Client: An aspartate follows three consecutive leucines in a loop of my target, a conjugal transfer protein from Anaeromassilibacillus sp. An172. I have a nanobody aimed at that loop.

Target: MVIKITPKQSKRINALIKKLCCNYVDGSCLLLDDGEEHACVQCISRYGIYCNYFKNAVLPADRELFAEIMQPSRQKRCQICKSYFVPRAKNQRYCPNCAAVQKRKKAAERQRRKRAVQSQAGFRVQP

Starting nanobody: EVQLVESGGGLVQPGGSLRLSCVGSGRTFRVDLWGWYRQAPGQEPEFLARIAKSGRTRYADSVKGRFTISRDLAKSTVYLQMDYLKPEDTAVYYCNAYIKATTTAAWGQGTQVTVSS

Folding the sequences together gives this model.
């Protein structure tokens, strides 16, 4: 049974394969190698998931893409960027990227307030 | 099936080299891919290198240029030449044999590589 994908998902799948699939070499697939080179069937496909190795071993490493394709009912919408993501905790409201940005903003604000209160000459403790 | 035995691990200084061997026995003609992985304590297993029947190879970015996988099919043996070793290369190294017909892999018991001054 062929799981359908969109063109946007296909581009993201191809990037994921190039990055993470240990069987991918310059468009070819080491799993299909029988003494001759053979193309990665997933990379040349635009309309569906055709490679079981990709589906089972590679796709799960991208939680957001996995949910878009395999688990659409588990998605939530990020309150900042409005992108769909799969929450890791019940009350998670931000996608991982936006959550990381918010964490960095709060840490910078905390450090700025700390410096404004302290009257110290010149030394920093962090490596 | 397929049984794998790694050897060649040991203690080496930073910048040094080691050559790991993996001898397969049993139905090794069924193996489609030979590969190497490693695992340091408290970390997930890391893919290092894979070699197909055609001789084509793939390496993880972390070891590309320093590690070389090769094989001798007549001896059912796969090698990992490791050069310019760093302390972060310290791990247990595993040989892997993948059989696509059954979607299964055989693993060796591992060989310890320690890179320390």
């Amino acid at each position: 049974m062929v799981i359908k994908i969109t063109p946007k998902q296909s581009k993201r799948i191809n990037a994921l394969i190039k990055k993470l699939c240990c069987n991918y070499v310059d468009g070819s697939c080491l799993l299909l190698d029988d003494g001759e080179e053979h193309a990665c069937v997933q990379c040349i496909s635009r309309y569906g998931i055709y490679c079981n190795y990709f589906k089972n071993a590679v796709l799960p490493a991208d939680r957001e893409l996995f949910a878009e394709i395999m688990q659409p009912s588990r998605q939530k919408r990020c309150q900042i960027c409005k992108s769909y993501f799969v929450p890791r905790a019940k009350n998670q409201r931000y996608c991982p990227n936006c959550a990381a940005v918010q964490k960095r903003k709060k840490a910078a604000e905390r450090q700025r307030r700390k410096r404004a209160v302290q009257s110290q000459a010149g030394f920093r403790v962090q490596p | 099936e397929v049984q794998l035995v790694e050897s060649g691990g040991g203690l080496v200084q930073p910048g040094g080299s080691l050559r790991l061997s993996c001898v397969g026995s049993g139905r090794t003609f069924r193996v489609d891919l030979w590969g190497w992985y490693r695992q340091a304590p408290g970390q997930e297993p890391e893919f290092l290198a894979r070699i197909a029947k055609s001789g084509r190879t793939r390496y993880a970015d972390s070891v590309k240029g320093r590690f070389t996988i090769s094989r001798d099919l007549a001896k059912s043996t796969v090698y990992l030449q490791m050069d310019y070793l760093k302390p972060e290369d310290t791990a247990v190294y595993y040989c892997n044999a993948y059989i696509k017909a059954t979607t299964t892999a055989a693993w060796g018991q591992g060989t310890q590589v320690t890179v320390s001054s």

Consultant: All structures and binding changes here are computed, and none is confirmed by measurement. Numbering runs sequentially along each chain, not by an antibody scheme. Each candidate makes substitutions in the best design so far and is compared with it.

Client: Is it true that L33V with R58T would leave binding unaffected?

Consultant: No, predicted binding drops. In the starting binder, Leu33 rests against target Leu30 and Leu31, while Arg58 hydrogen-bonds to the backbone of target Lys18, Lys19, Cys21 and Tyr24. Both replacements are shorter and may not reach, though the candidate has no reliable pose to show it.

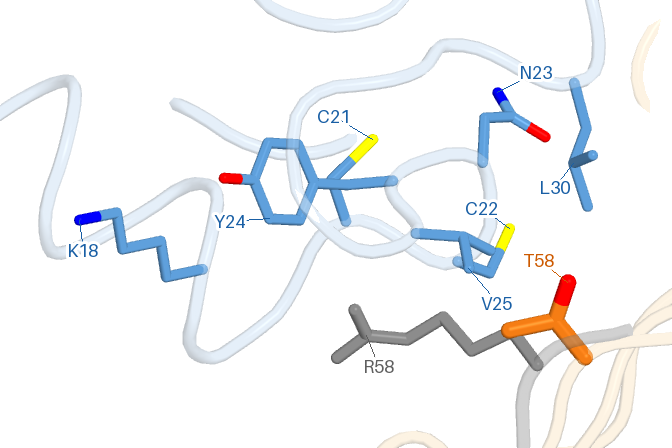
R58T near target Lys18, Cys21 and Tyr24, with the old side chain gray, the new one orange and target residues blue. Each close-up shows one of several predicted models, with close polar atoms joined by dashes; the text counts only contacts that most of the models share.

Client: Do S54N, R56K and T57N reduce the binder's hold?

Consultant: Yes, the predicted hold is reduced. Binder Ser54 hydrogen-bonds to target Asp33, and Thr57 only grazes the target. Binder Arg56 forms a salt bridge with target Glu37 and hydrogen-bonds to Val25 and Ser28. Lysine keeps the charge but may not sustain that network. The new pose is uncertain, and the starting design stays.

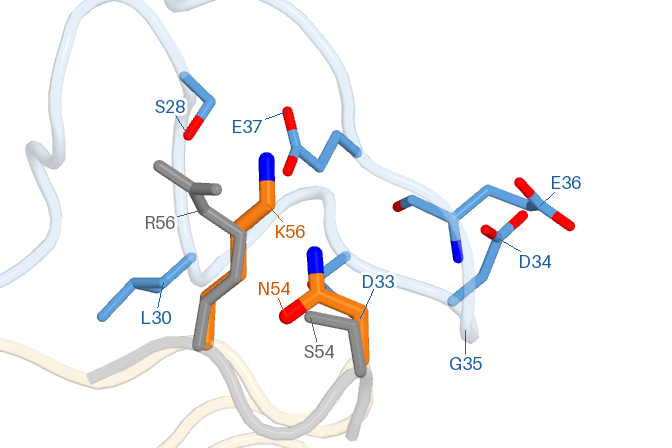
R56K and S54N laid onto the earlier pose, near target Ser28, Asp33 and Glu37.

Client: Do V31A, L33I and S54Q help or hurt?

Consultant: They help greatly in the prediction, and all are carried forward. The pose shifts: binder Ile33 meets target Leu31 and Tyr53, and framework Tyr37 and Pro45 gain contact with target Leu20. Gln54 gives up serine's bonds to target Asp33, and binder position 31 has no steady contact either way. The new hydrophobic packing may explain the gain, but no single substitution can claim it.

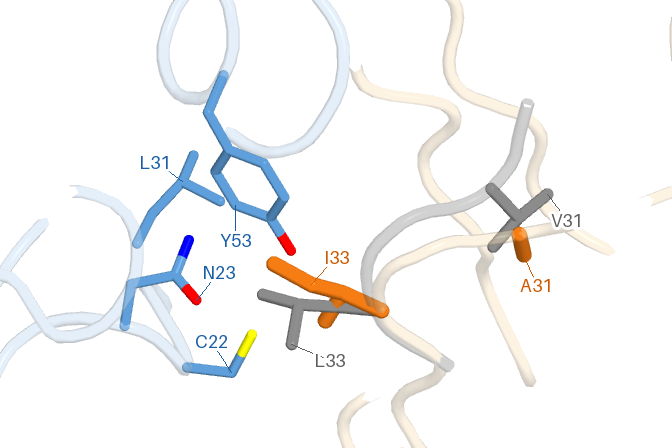
L33I and V31A, with the old binder laid onto the new pose, near target Leu31 and Tyr53.

Client: What would you expect R50D and K100L to do to binding strength?

Consultant: Probably weaken it severely. Binder Arg50 lies against target Cys22 and Leu30 and hydrogen-bonds to Asn23, whereas Lys100 only brushes target Leu31. Aspartate shortens position 50 and reverses its charge near an acidic loop, a plausible cause, although no dependable pose emerges.

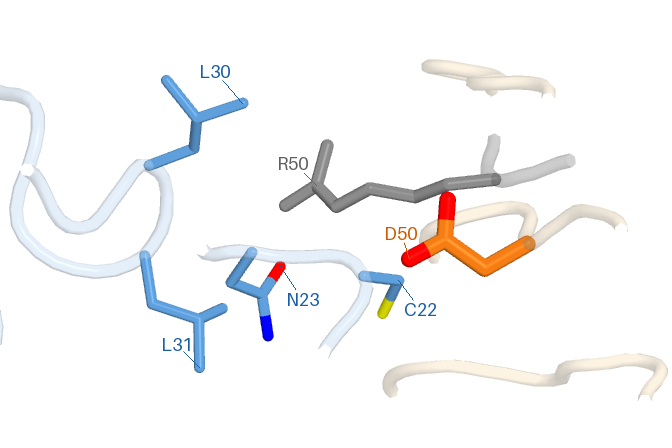
R50D near target Cys22, Asn23 and Leu30.

Client: State whether K100L with T103G is favourable or unfavourable.

Consultant: Favourable, as modelled, and both are kept. Binder Leu100 packs against target Leu31 and Leu32, suitably nonpolar neighbours. Gly103 loses threonine's contact with target Asn52 but retains the backbone hydrogen bond to Asn56. Binder Tyr98 also gains contacts with target Leu31 and Tyr53. This suggests R50D was the trouble in the previous candidate.

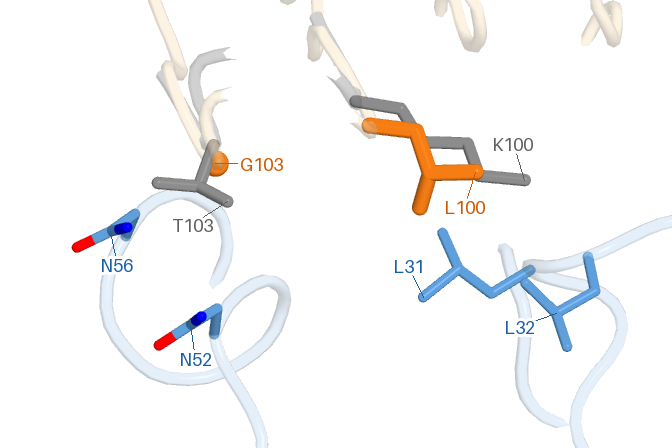
T103G and K100L near target Leu31, Leu32, Asn52 and Asn56.

Client: Evaluate R56V, Y98F and A105T: better binder, worse or equivalent?

Consultant: A much worse binder, by prediction, with no trustworthy pose. Valine cannot make the salt bridge that binder Arg56 now forms with target Asp33. Phenylalanine lacks the hydroxyl of Tyr98, which hydrogen-bonds to the backbone of target Tyr53. Threonine may crowd the spot where Ala105 meets target Asn56 and Ala57.

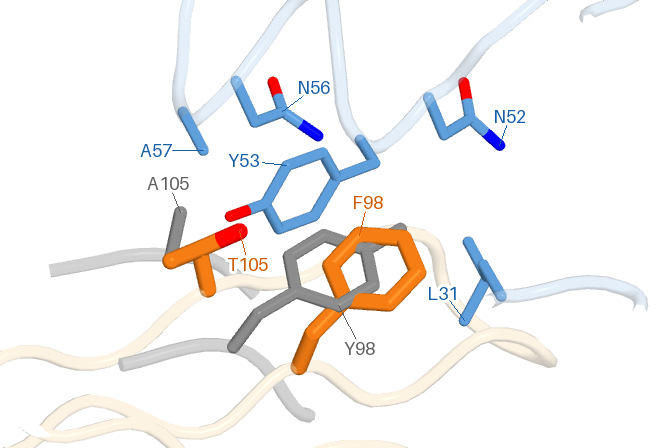
Y98F and A105T near target Tyr53, Asn56 and Ala57.

Client: Would A52G and I99V leave binding unaffected?

Consultant: No, computed binding rises, and both join the best design so far. Binder Ala52 presses on target Asp33, while glycine hardly touches it, and binder Lys53 and Gln54 gain backbone hydrogen bonds to that aspartate. Losing the methyl may let CDR2 settle closer. Position 99 has no steady target contact before or after, so its share is unclear.

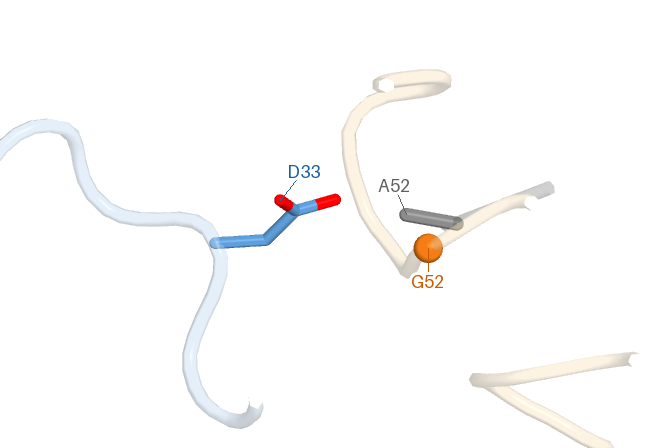
A52G beside target Asp33.

Client: Do Q54N, R58M and Y98W loosen the hold?

Consultant: Yes, the predicted hold is far weaker, and the pose is unresolved. Binder Gln54 lies against target Asp33, and asparagine is shorter. Methionine cannot replace the hydrogen bonds from Arg58 to the backbone of target Cys22 and Tyr24. Tryptophan may be too bulky where Tyr98 fits among target Leu31, Asn52 and Tyr53.

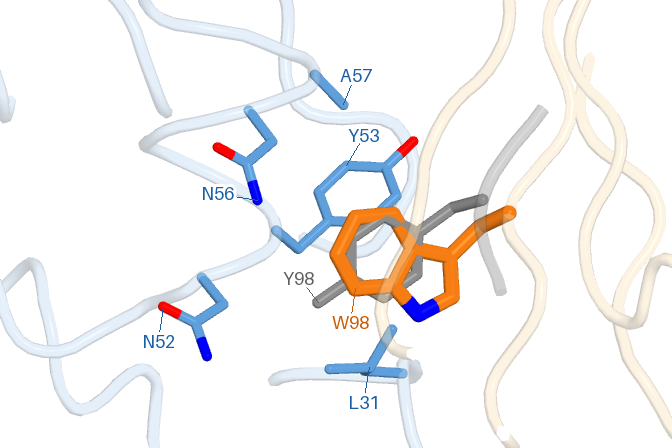
Y98W near target Leu31, Asn52 and Tyr53.

Client: Do G52R and L100K help or hurt?

Consultant: They hurt badly in the model. Binder Arg52 does gain a salt bridge with target Asp33 and hydrogen bonds to Asn23, Leu30 and Leu31. But Lys100 only skims the leucine that Leu100 packs against, binder Ile33 loses target Leu31, and Tyr37 loses target Leu20. The new polar contacts apparently fail to repay the lost packing.

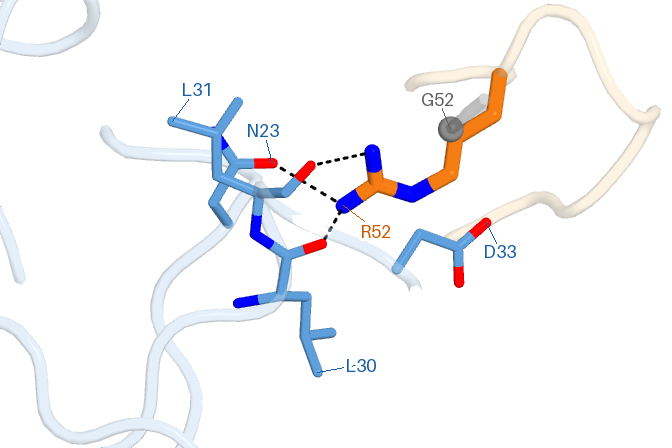
G52R near target Asn23, Leu30, Leu31 and Asp33.

Client: What do you expect from G52L with R56T?

Consultant: Probably much weaker binding. Binder Leu52 leans on target Asp33, putting a nonpolar group against a charge, and Thr56 loses arginine's salt bridge to it. Binder Arg50 also lets go of target Asn23 and Leu30. Either substitution could be unsettling CDR2.

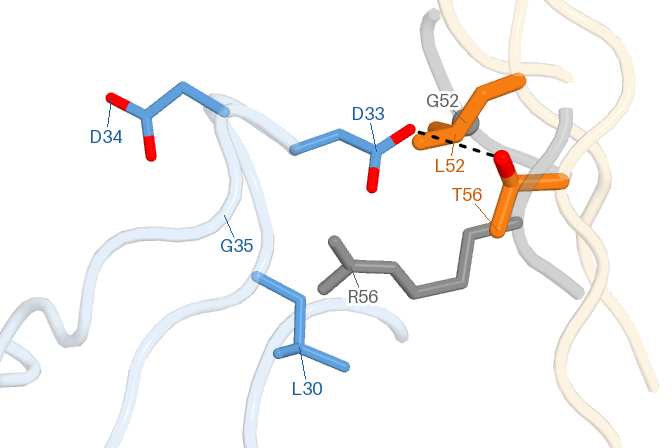
R56T and G52L near target Leu30 and Asp33.

Client: Are R50Y, R56G and Y98F favourable or unfavourable?

Consultant: Strongly unfavourable, as computed. Binder Arg50 and Arg56 both form salt bridges with target Asp33, which neither tyrosine nor glycine can do, and position 98 loses its hydroxyl. Those losses are likely reasons, but there is no credible pose to check.

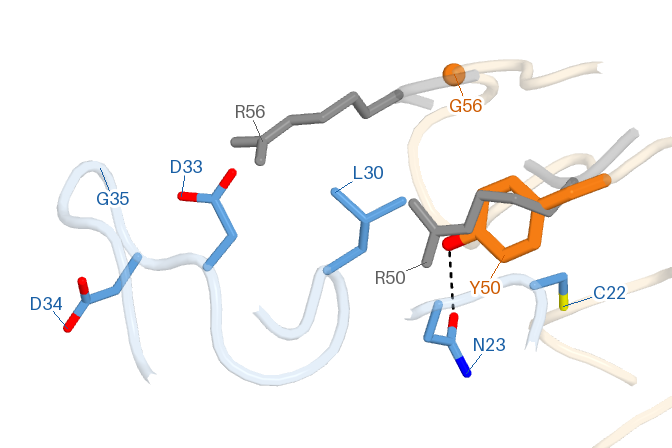
R50Y and R56G near target Cys22, Leu30 and Asp33.

Client: Evaluate I33V, R58S and G103K: better, worse or equivalent?

Consultant: Predicted to be far worse, with the binder's placement in doubt. Valine trims binder Ile33 where it meets target Leu31 and Tyr53. Serine is probably too short for the backbone bonds Arg58 makes, and lysine adds bulk and charge beside target Asn56.

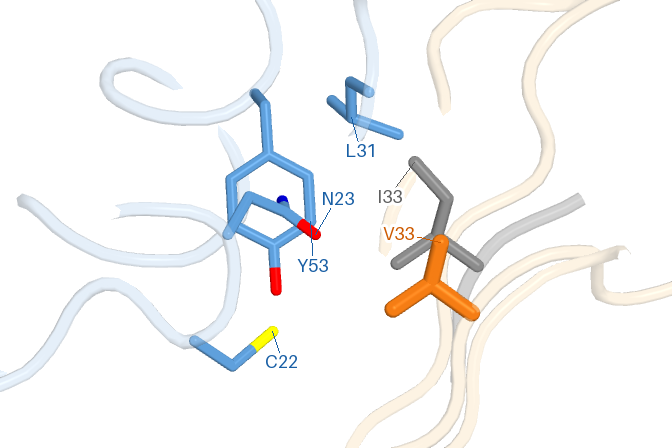
I33V near target Leu31 and Tyr53.

Client: Is it true that R56H and Y98Q would make no difference?

Consultant: No, expected binding drops steeply, and no pose is convincing. Histidine is shorter than binder Arg56 and mostly uncharged, so it seems a poor partner for target Asp33. Glutamine can hydrogen-bond but lacks the ring that Tyr98 lays against target Leu31 and Tyr53.

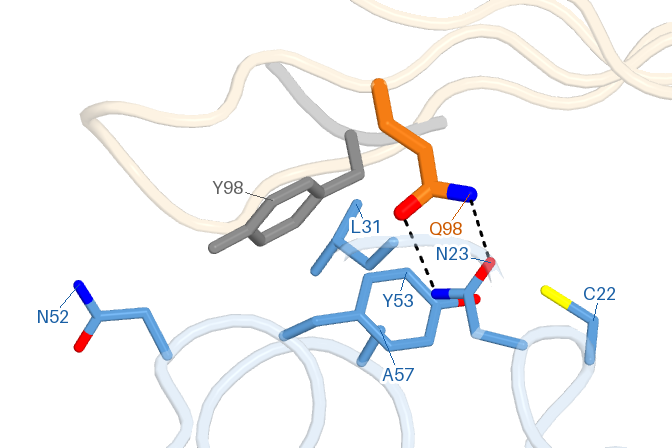
Y98Q near target Leu31, Asn52 and Tyr53.

Client: Do G55D and G103D reduce the hold?

Consultant: No, the predicted hold is about the same, so neither is adopted. Binder Asp103 keeps the backbone bond to target Asn56 and adds a hydrogen bond to Asn52. Asp55 makes no steady contact, but binder Gln54 loses target Asp33 and Arg56 loses its salt bridge, perhaps because of the added negative charge. Gains and losses may cancel.

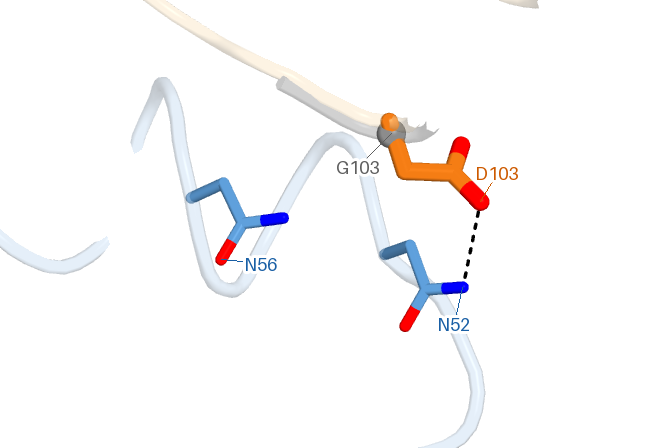
G103D near target Asn52 and Asn56.

Client: Do R50Y and Y98I help or hurt?

Consultant: They hurt heavily in the prediction, leaving no well-defined pose. Tyrosine removes the charge that binder Arg50 offers target Asp33. Isoleucine is hydrophobic, but has neither the ring of Tyr98 nor its hydroxyl for the backbone of target Tyr53. Either loss could be responsible.

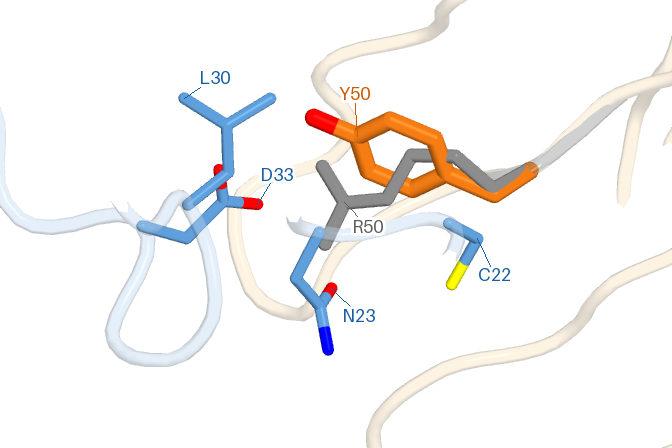
R50Y laid onto the earlier pose, near target Cys22, Asn23, Leu30 and Asp33.

Client: Which design is best overall?

Consultant: The one carrying V31A, L33I, A52G, S54Q, I99V, K100L and T103G. It is predicted to bind far better than the start, with moderate confidence in its interface.

Final nanobody: EVQLVESGGGLVQPGGSLRLSCVGSGRTFRADIWGWYRQAPGQEPEFLARIGKQGRTRYADSVKGRFTISRDLAKSTVYLQMDYLKPEDTAVYYCNAYVLATGTAAWGQGTQVTVSS

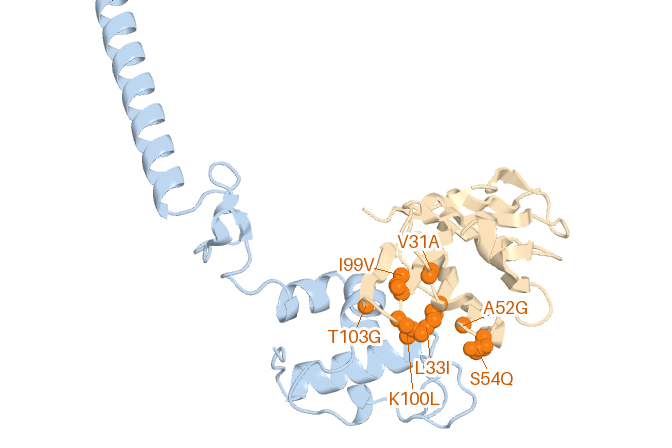
The final complex, target pale blue and binder pale orange, with side chains that differ from the start as orange spheres.

Client: What does this target want from a binder?

Consultant: The predictions favor surrounding target Asp33 with long positive side chains, binder Arg50 and Arg56, and with backbone hydrogen bonds from positions 53 and 54, alongside a small Gly52. Binder Arg58 supplies hydrogen bonds to the backbone of target Cys22 and Tyr24.

They also favor covering target Leu31 with hydrophobic Ile33 and Leu100 and with Tyr98, whose ring and hydroxyl both engage target Tyr53. Framework Tyr37 and Pro45 meet target Leu20, Phe47 meets Cys22, and Trp107 meets Ala57. Binder position 103 bonds through its backbone and appears to accept glycine or aspartate.

The predictions argue against replacing those three arginines or Tyr98, enlarging position 52, trimming position 33 to valine, or restoring lysine at 100. Every candidate changes several residues together, so each preference remains an inference.